# Nanobody substitutions against peptidyl-tRNA hydrolase

The target is an animal (eumetazoan) protein of the peptidyl-tRNA hydrolase family, possibly a single domain of it. The binder, a nanobody, sits on a site formed mainly by helices and loops. All structures and effects on binding here are computational predictions and have not been measured experimentally.

Target sequence: MAALVQYVVLRKDLQTGLGWPLGALIAQACHAATAVIHLHYEHPNTRAYLQQLDSMHKVVLEVADELTLTSLSETLNQAGIDHKLWMEQPENIATCIALRPYVKEEVHKYVKKFKLMK

Starting nanobody: DVQLVESGGGLVQAGGSLRLSCAASGFTFSSSAMYWGRQAPGKGREWVSGISPNTGIGAYASSVKGRFTISRDNAKNTLYLQMNNLKPEDTALYYCARVETRGGLITAYWGQGTQVTVSS

Here is the predicted structure of the unmutated complex.
Amino acid sequence: MAALVQYVVLRKDLQTGLGWPLGALIAQACHAATAVIHLHYEHPNTRAYLQQLDSMHKVVLEVADELTLTSLSETLNQAGIDHKLWMEQPENIATCIALRPYVKEEVHKYVKKFKLMK
Amino acid sequence: DVQLVESGGGLVQAGGSLRLSCAASGFTFSSSAMYWGRQAPGKGREWVSGISPNTGIGAYASSVKGRFTISRDNAKNTLYLQMNNLKPEDTALYYCARVETRGGLITAYWGQGTQVTVSS
């Protein structure tokens, strides 16, 4: 079975610029990851990923600001890469992108320039 | 009693600048994150910018990044928004907010607003 990964891309400036506490940041990643799994529940890779309940792999990356995050979403849309851009309500703040589960090599080129979230 | 009083709005031509102020009282300003938001006619409220109490570094919506600058003066309990290169689509009622965090929940409490109108 090919190794499946779920990429999660979180805005670093929520932490460094807005001072959001760790719990709020984790919630954003959880929102996006949950939503994208639901949206693409029937995809074979999503189903295979969900069968690995004890060994799921996520990679959490950071981007500097909202513009970089929304530009990534547009690039993914144009490439037909399934993802969810999370908009935190009520203020409608773009916070996080989660891809559905992919084989790493299929999506690496879209995310390779972003650092691991620290 | 928490009070947020926005000021500095007005009529300006496209390409112009305005500086908004938000006078805050009734809470510990220096320990609170603060937002600017705006509401254009017929639209919901849009988050514009925010600033952490600890770092003083701001964050911005993509629509205003590079044109707007958020800042704060903790000694004066005042939040600012410098708006440069204004565009007609920046026309809105602008609000400041104090931000409260509780666990993982972020809640904003908004002021009454100041009108900014950008003519083309």

Numbering runs sequentially along each chain, not by an antibody scheme. The nanobody's binding loops, the CDRs, meet the target between D13 and A24, a stretch that includes the hydrophobic L18, W20 and P21. Its framework also reaches target E91, I93 and the acidic pair D65 and E66. Each mutant is compared with the parent sequence, meaning the best design so far.

1. What does I106L do in CDR3, where the isoleucine rests against target W20 and A24? The modelled interface is essentially unchanged, and the parent sequence keeps I106. Leucine touches the same residues, probably because it is another branched hydrocarbon of equal size.

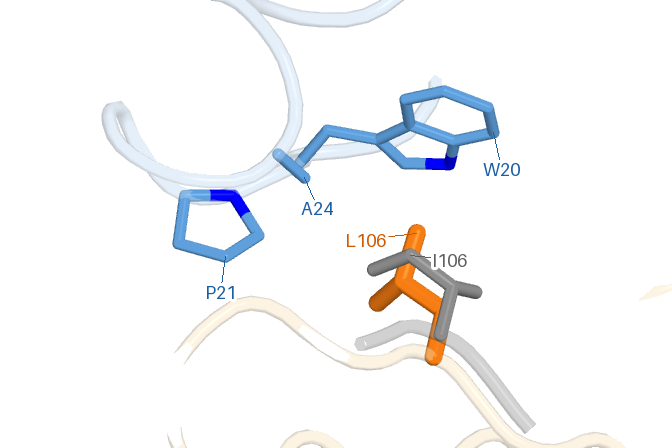
I106L near target W20, P21 and A24, with the old side chain gray, the new one orange and target residues blue. Here and below, any dashes link polar atoms that lie close in one sampled model; a bond that most other predictions lack is treated as absent in the text.

2. How does S52L fare in CDR2? The serine lies against target L18, and its backbone hydrogen-bonds to that of target G17. This substitution is predicted to impair binding severely and is dropped. The mutant has no reliable placement on the target, which suggests that leucine is too bulky where the backbones meet.

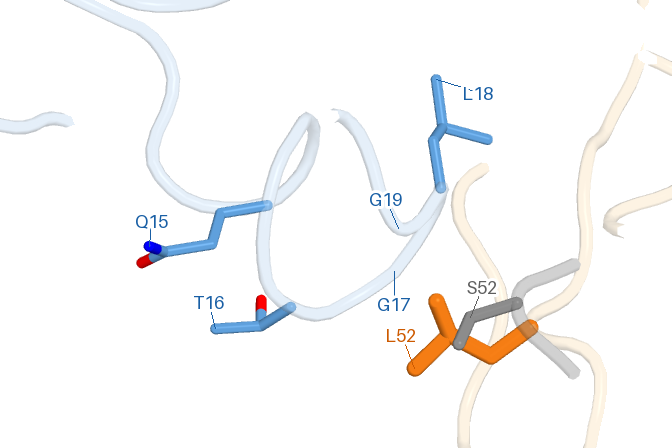
S52L beside the target stretch from Q15 to G19.

3. What follows from I106A, which shortens the side chain facing target W20 and A24? The calculation strongly disfavors it, so isoleucine stays. No convincing complex emerges, perhaps because a lone methyl group cannot cover this hydrophobic patch.

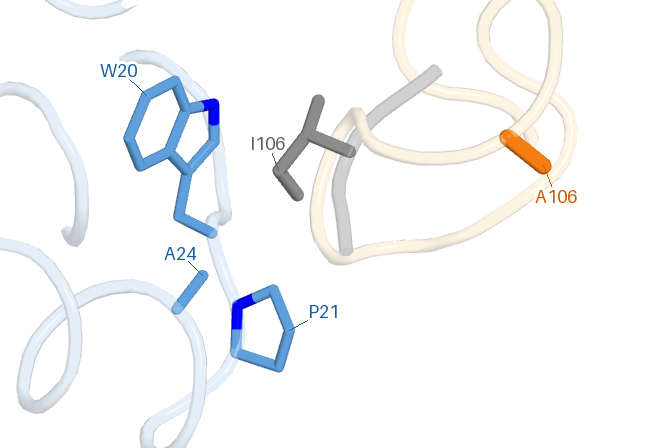
I106A overlaid on the parent's pose, with target W20, P21 and A24.

4. Does G50A matter, given that this CDR2 glycine only grazes target G17 and L18? The mutant is expected to be a much weaker binder and is set aside. Its position on the target is uncertain. There may be no room for a methyl group, or the nanobody may need a backbone shape that glycine allows.

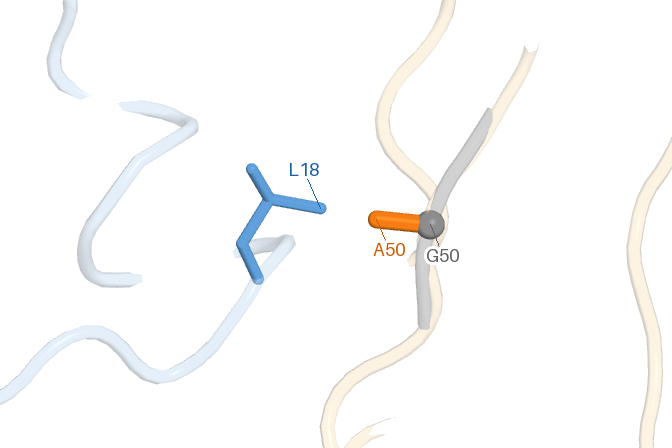
G50A superimposed on the parent's pose, next to target L18.

5. What happens with A108R, at a CDR3 alanine in faint contact with target E91? The mutant is far inferior by the score, and A108 remains. Arginine might seem a natural partner for glutamate, but no dependable binding arrangement is found. Its bulk may outweigh any attraction between the charges.

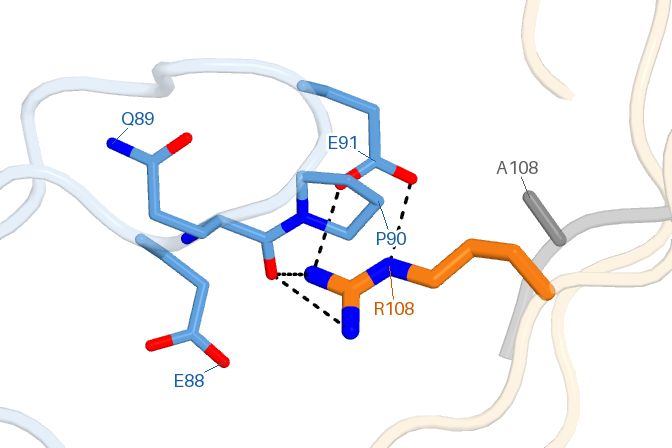
A108R alongside target E88, Q89, P90 and E91.

6. How does I106M compare with the isoleucine lying on target W20 and A24? The modelled interface deteriorates sharply, and the parent sequence stands. The mutant does not dock convincingly. Methionine is hydrophobic but also unbranched and flexible, so shape appears to matter here.

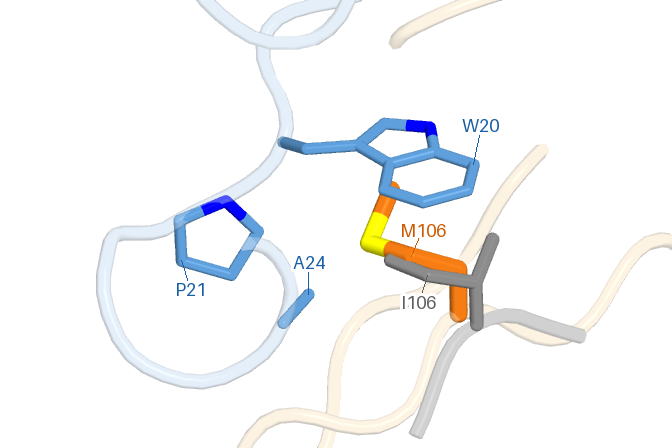
I106M with target W20, P21 and A24.

7. What about I106Y, which offers an aromatic ring to the same target W20 and A24? A large loss of binding is predicted, and isoleucine is retained. The model gives no trustworthy contacts to inspect, but tyrosine is plausibly too large or too polar for a spot that accepts isoleucine and leucine.

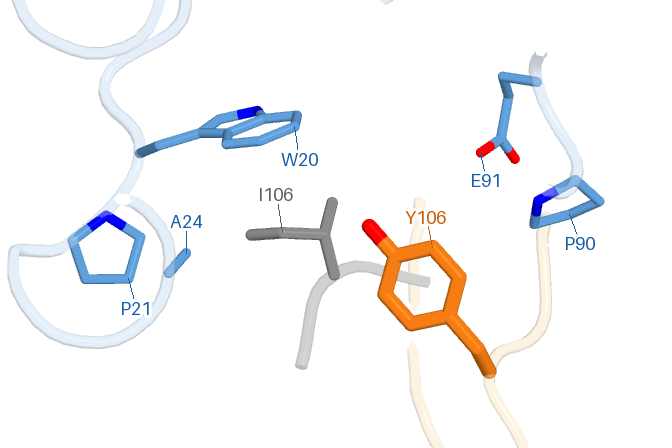
I106Y placed on the parent's pose, with target W20, P21, A24, P90 and E91.

8. What is the effect of A33T in CDR1, where alanine just brushes target L18? The modelled interface improves, and this mutant becomes the parent sequence. Threonine hydrogen-bonds to the backbone of L18, which alanine's side chain cannot do. Binder Y35 also gains contact with L18, and binder I106 with target P21, so the added bond may help seat the neighboring loops.

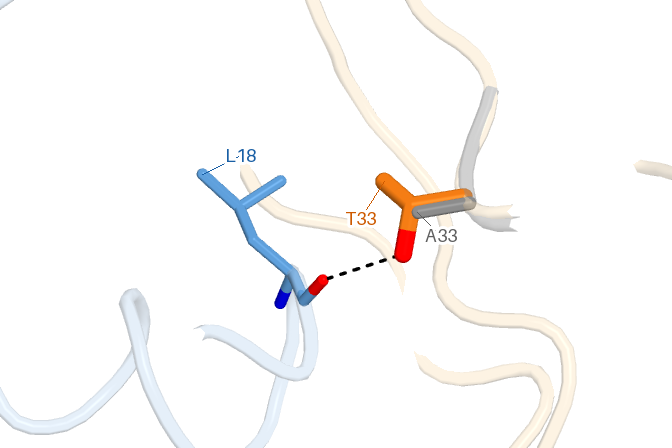
A33T next to target L18.

9. How does Y35W turn out? This CDR1 tyrosine leans on target L18 and hydrogen-bonds to target W20. The substitution is heavily disfavored by the calculation and is not kept. Tryptophan presses against target W20, E91 and I93, and binder W110 reaches E91. However, the hydrogen bond to W20 disappears, as does one between binder S62 and target E66. The added packing apparently cannot make up for those bonds.

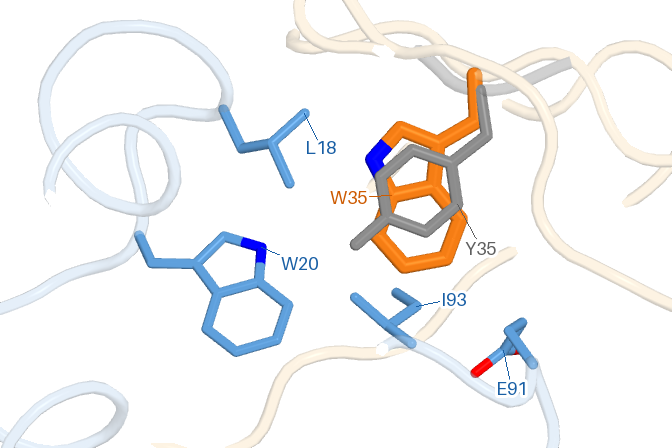
Y35W among target L18, W20, E91 and I93.

10. What comes of G104R, at a CDR3 glycine that lightly touches target P21, G23 and A24? The mutant is expected to be a weaker binder, so glycine stays. Arginine rests on G23, and the contacts alone do not explain the decline.

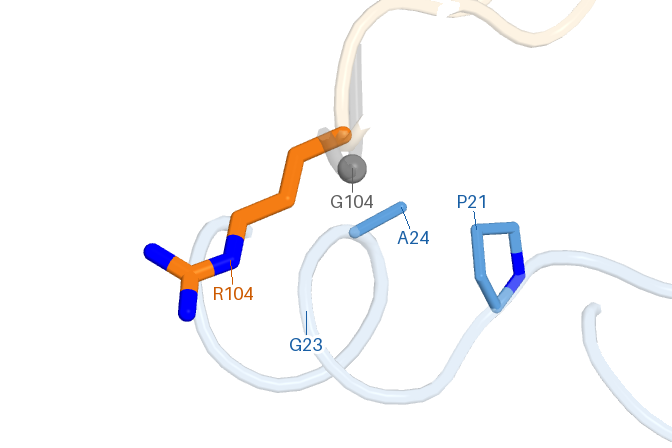
G104R near target P21, G23 and A24.

11. Does T101F make a difference in CDR3, where the parent's threonine makes only marginal contact with target P21? It is predicted to improve binding and joins A33T in the parent sequence. Phenylalanine packs against both W20 and P21 of the target. Aromatic rings pair well with tryptophan and proline, which probably outweighs the contacts lost between binder W47 and target E91 and between binder I106 and P21.

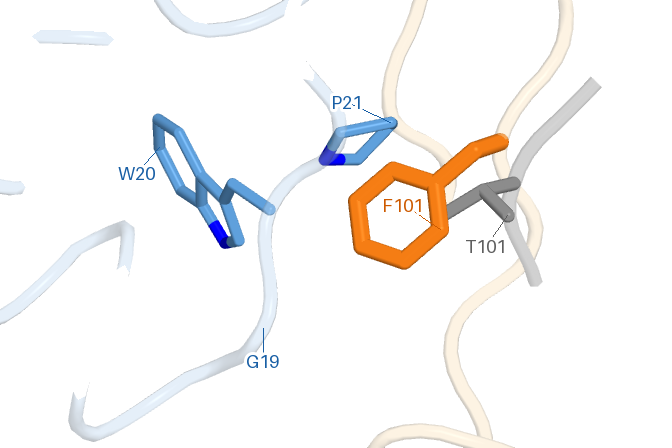
T101F beside target G19, W20 and P21.

12. What does S52G do to CDR2, where serine contacts target L18 and shares a backbone hydrogen bond with target G17? The mutant is superior by the score and is carried forward. Glycine keeps the backbone bond, although both it and binder Y35 give up packing against L18. Binder T55 now rests on target T16 and shifts its hydrogen bond from the backbone of T16 to that of G17, while binder W47 regains target E91. Removing the side chain may let the loop settle more comfortably, consistent with the result for leucine.

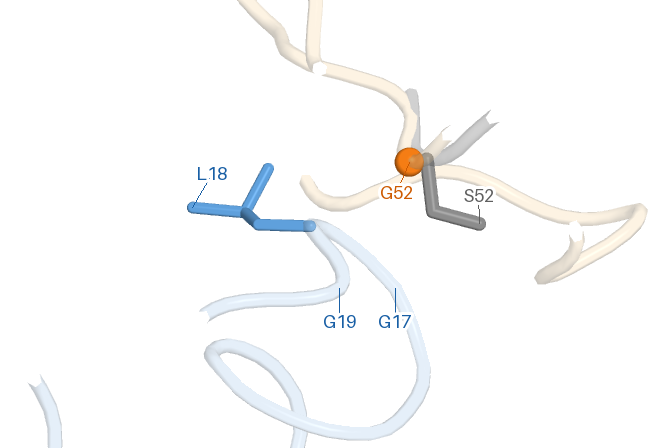
S52G with target G17, L18 and G19.

13. How does Y35I fare, with the tyrosine now touching target E91 and I93 as well as hydrogen-bonding to W20? The modelled interface deteriorates greatly, and Y35 is retained. Isoleucine makes no lasting contact with the target. Binder W47 trades target E91 for packing and a hydrogen bond with target E66, and binder S62 loses a hydrogen bond to E66. Taken with Y35W, this suggests that the position needs tyrosine's particular reach and hydroxyl group.

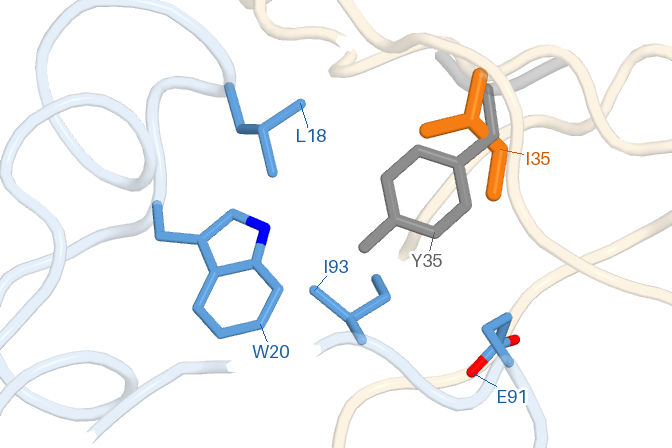
Y35I among target L18, W20, E91 and I93.

14. What happens when I57G removes a CDR2 side chain that only skims target T16 and G17? The calculation has no clear preference, and the parent sequence is unchanged. Glycine touches the same residues just as lightly, so the isoleucine seems to add little.

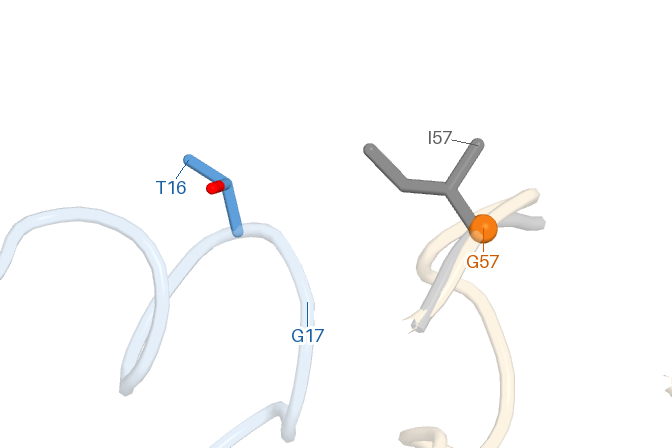
I57G near target T16 and G17.

15. What is the effect of T55S? This CDR2 threonine lies against target T16 and G17 and hydrogen-bonds to the G17 backbone. Predicted binding is about the same, and T55 stays. Serine holds no persistent contact with the target, which implies that the threonine's contacts are worth less than they appear.

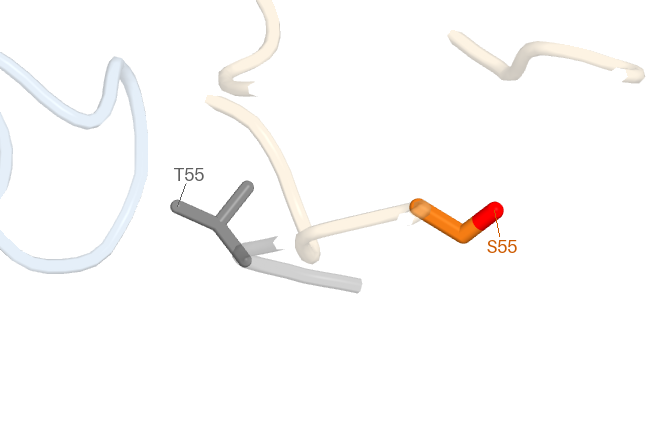
T55S with the parent overlaid on the mutant's pose and no target residue close enough to draw.

16. How does I57S, a polar replacement for the isoleucine at the fringe of target T16 and G17, compare? It is roughly level by the score and is not adopted. Serine forms no stable target contact, again suggesting that this position is peripheral.

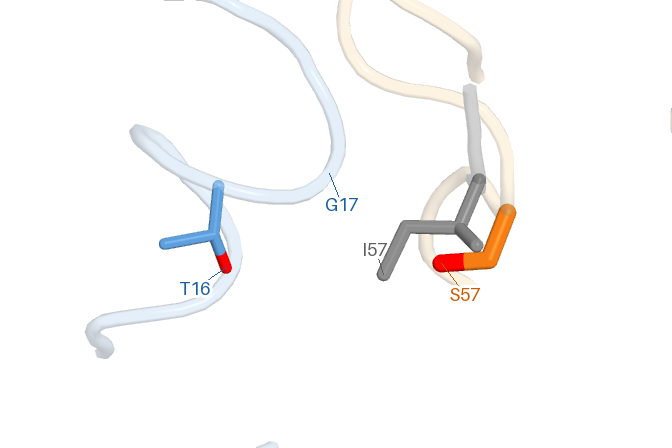
I57S beside target T16 and G17.

The best design overall carries A33T, S52G and T101F. It is expected to be a much stronger binder than the starting nanobody, and its interface is predicted with confidence.

Final sequence: DVQLVESGGGLVQAGGSLRLSCAASGFTFSSSTMYWGRQAPGKGREWVSGIGPNTGIGAYASSVKGRFTISRDNAKNTLYLQMNNLKPEDTALYYCARVEFRGGLITAYWGQGTQVTVSS

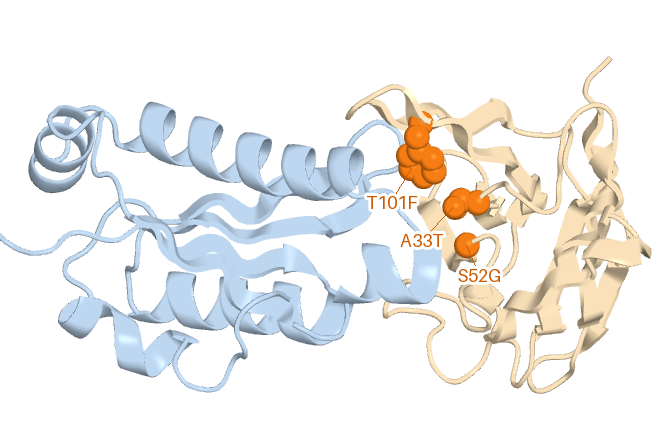
The whole final complex, with the target pale blue, the binder pale orange and side chains that differ from the start as orange spheres.

The predictions favor a binder that covers target W20, P21 and A24 with well-fitted hydrophobic side chains: phenylalanine at binder position 101, and isoleucine or leucine at 106. They also favor threonine at 33, bonded to the backbone of target L18, and tyrosine at 35, bonded to target W20. Glycine is preferred at 50 and 52, where CDR2 runs close to target G17 and L18.

The framework supports this arrangement in the model, with binder W47 on target L18, E91 and I93, binder S62 hydrogen-bonded to target E66, and binder K65 in a salt bridge with target D65. No mutant tests these positions directly. Binder positions 55 and 57 tolerate the smaller residues tried.

The calculations argue against adding bulk at binder positions 50 and 52, replacing Y35 with tryptophan or isoleucine, and placing arginine at 104 or 108. At 106, they disfavor trading the medium-sized, branched side chain for one that is tiny, flexible or aromatic.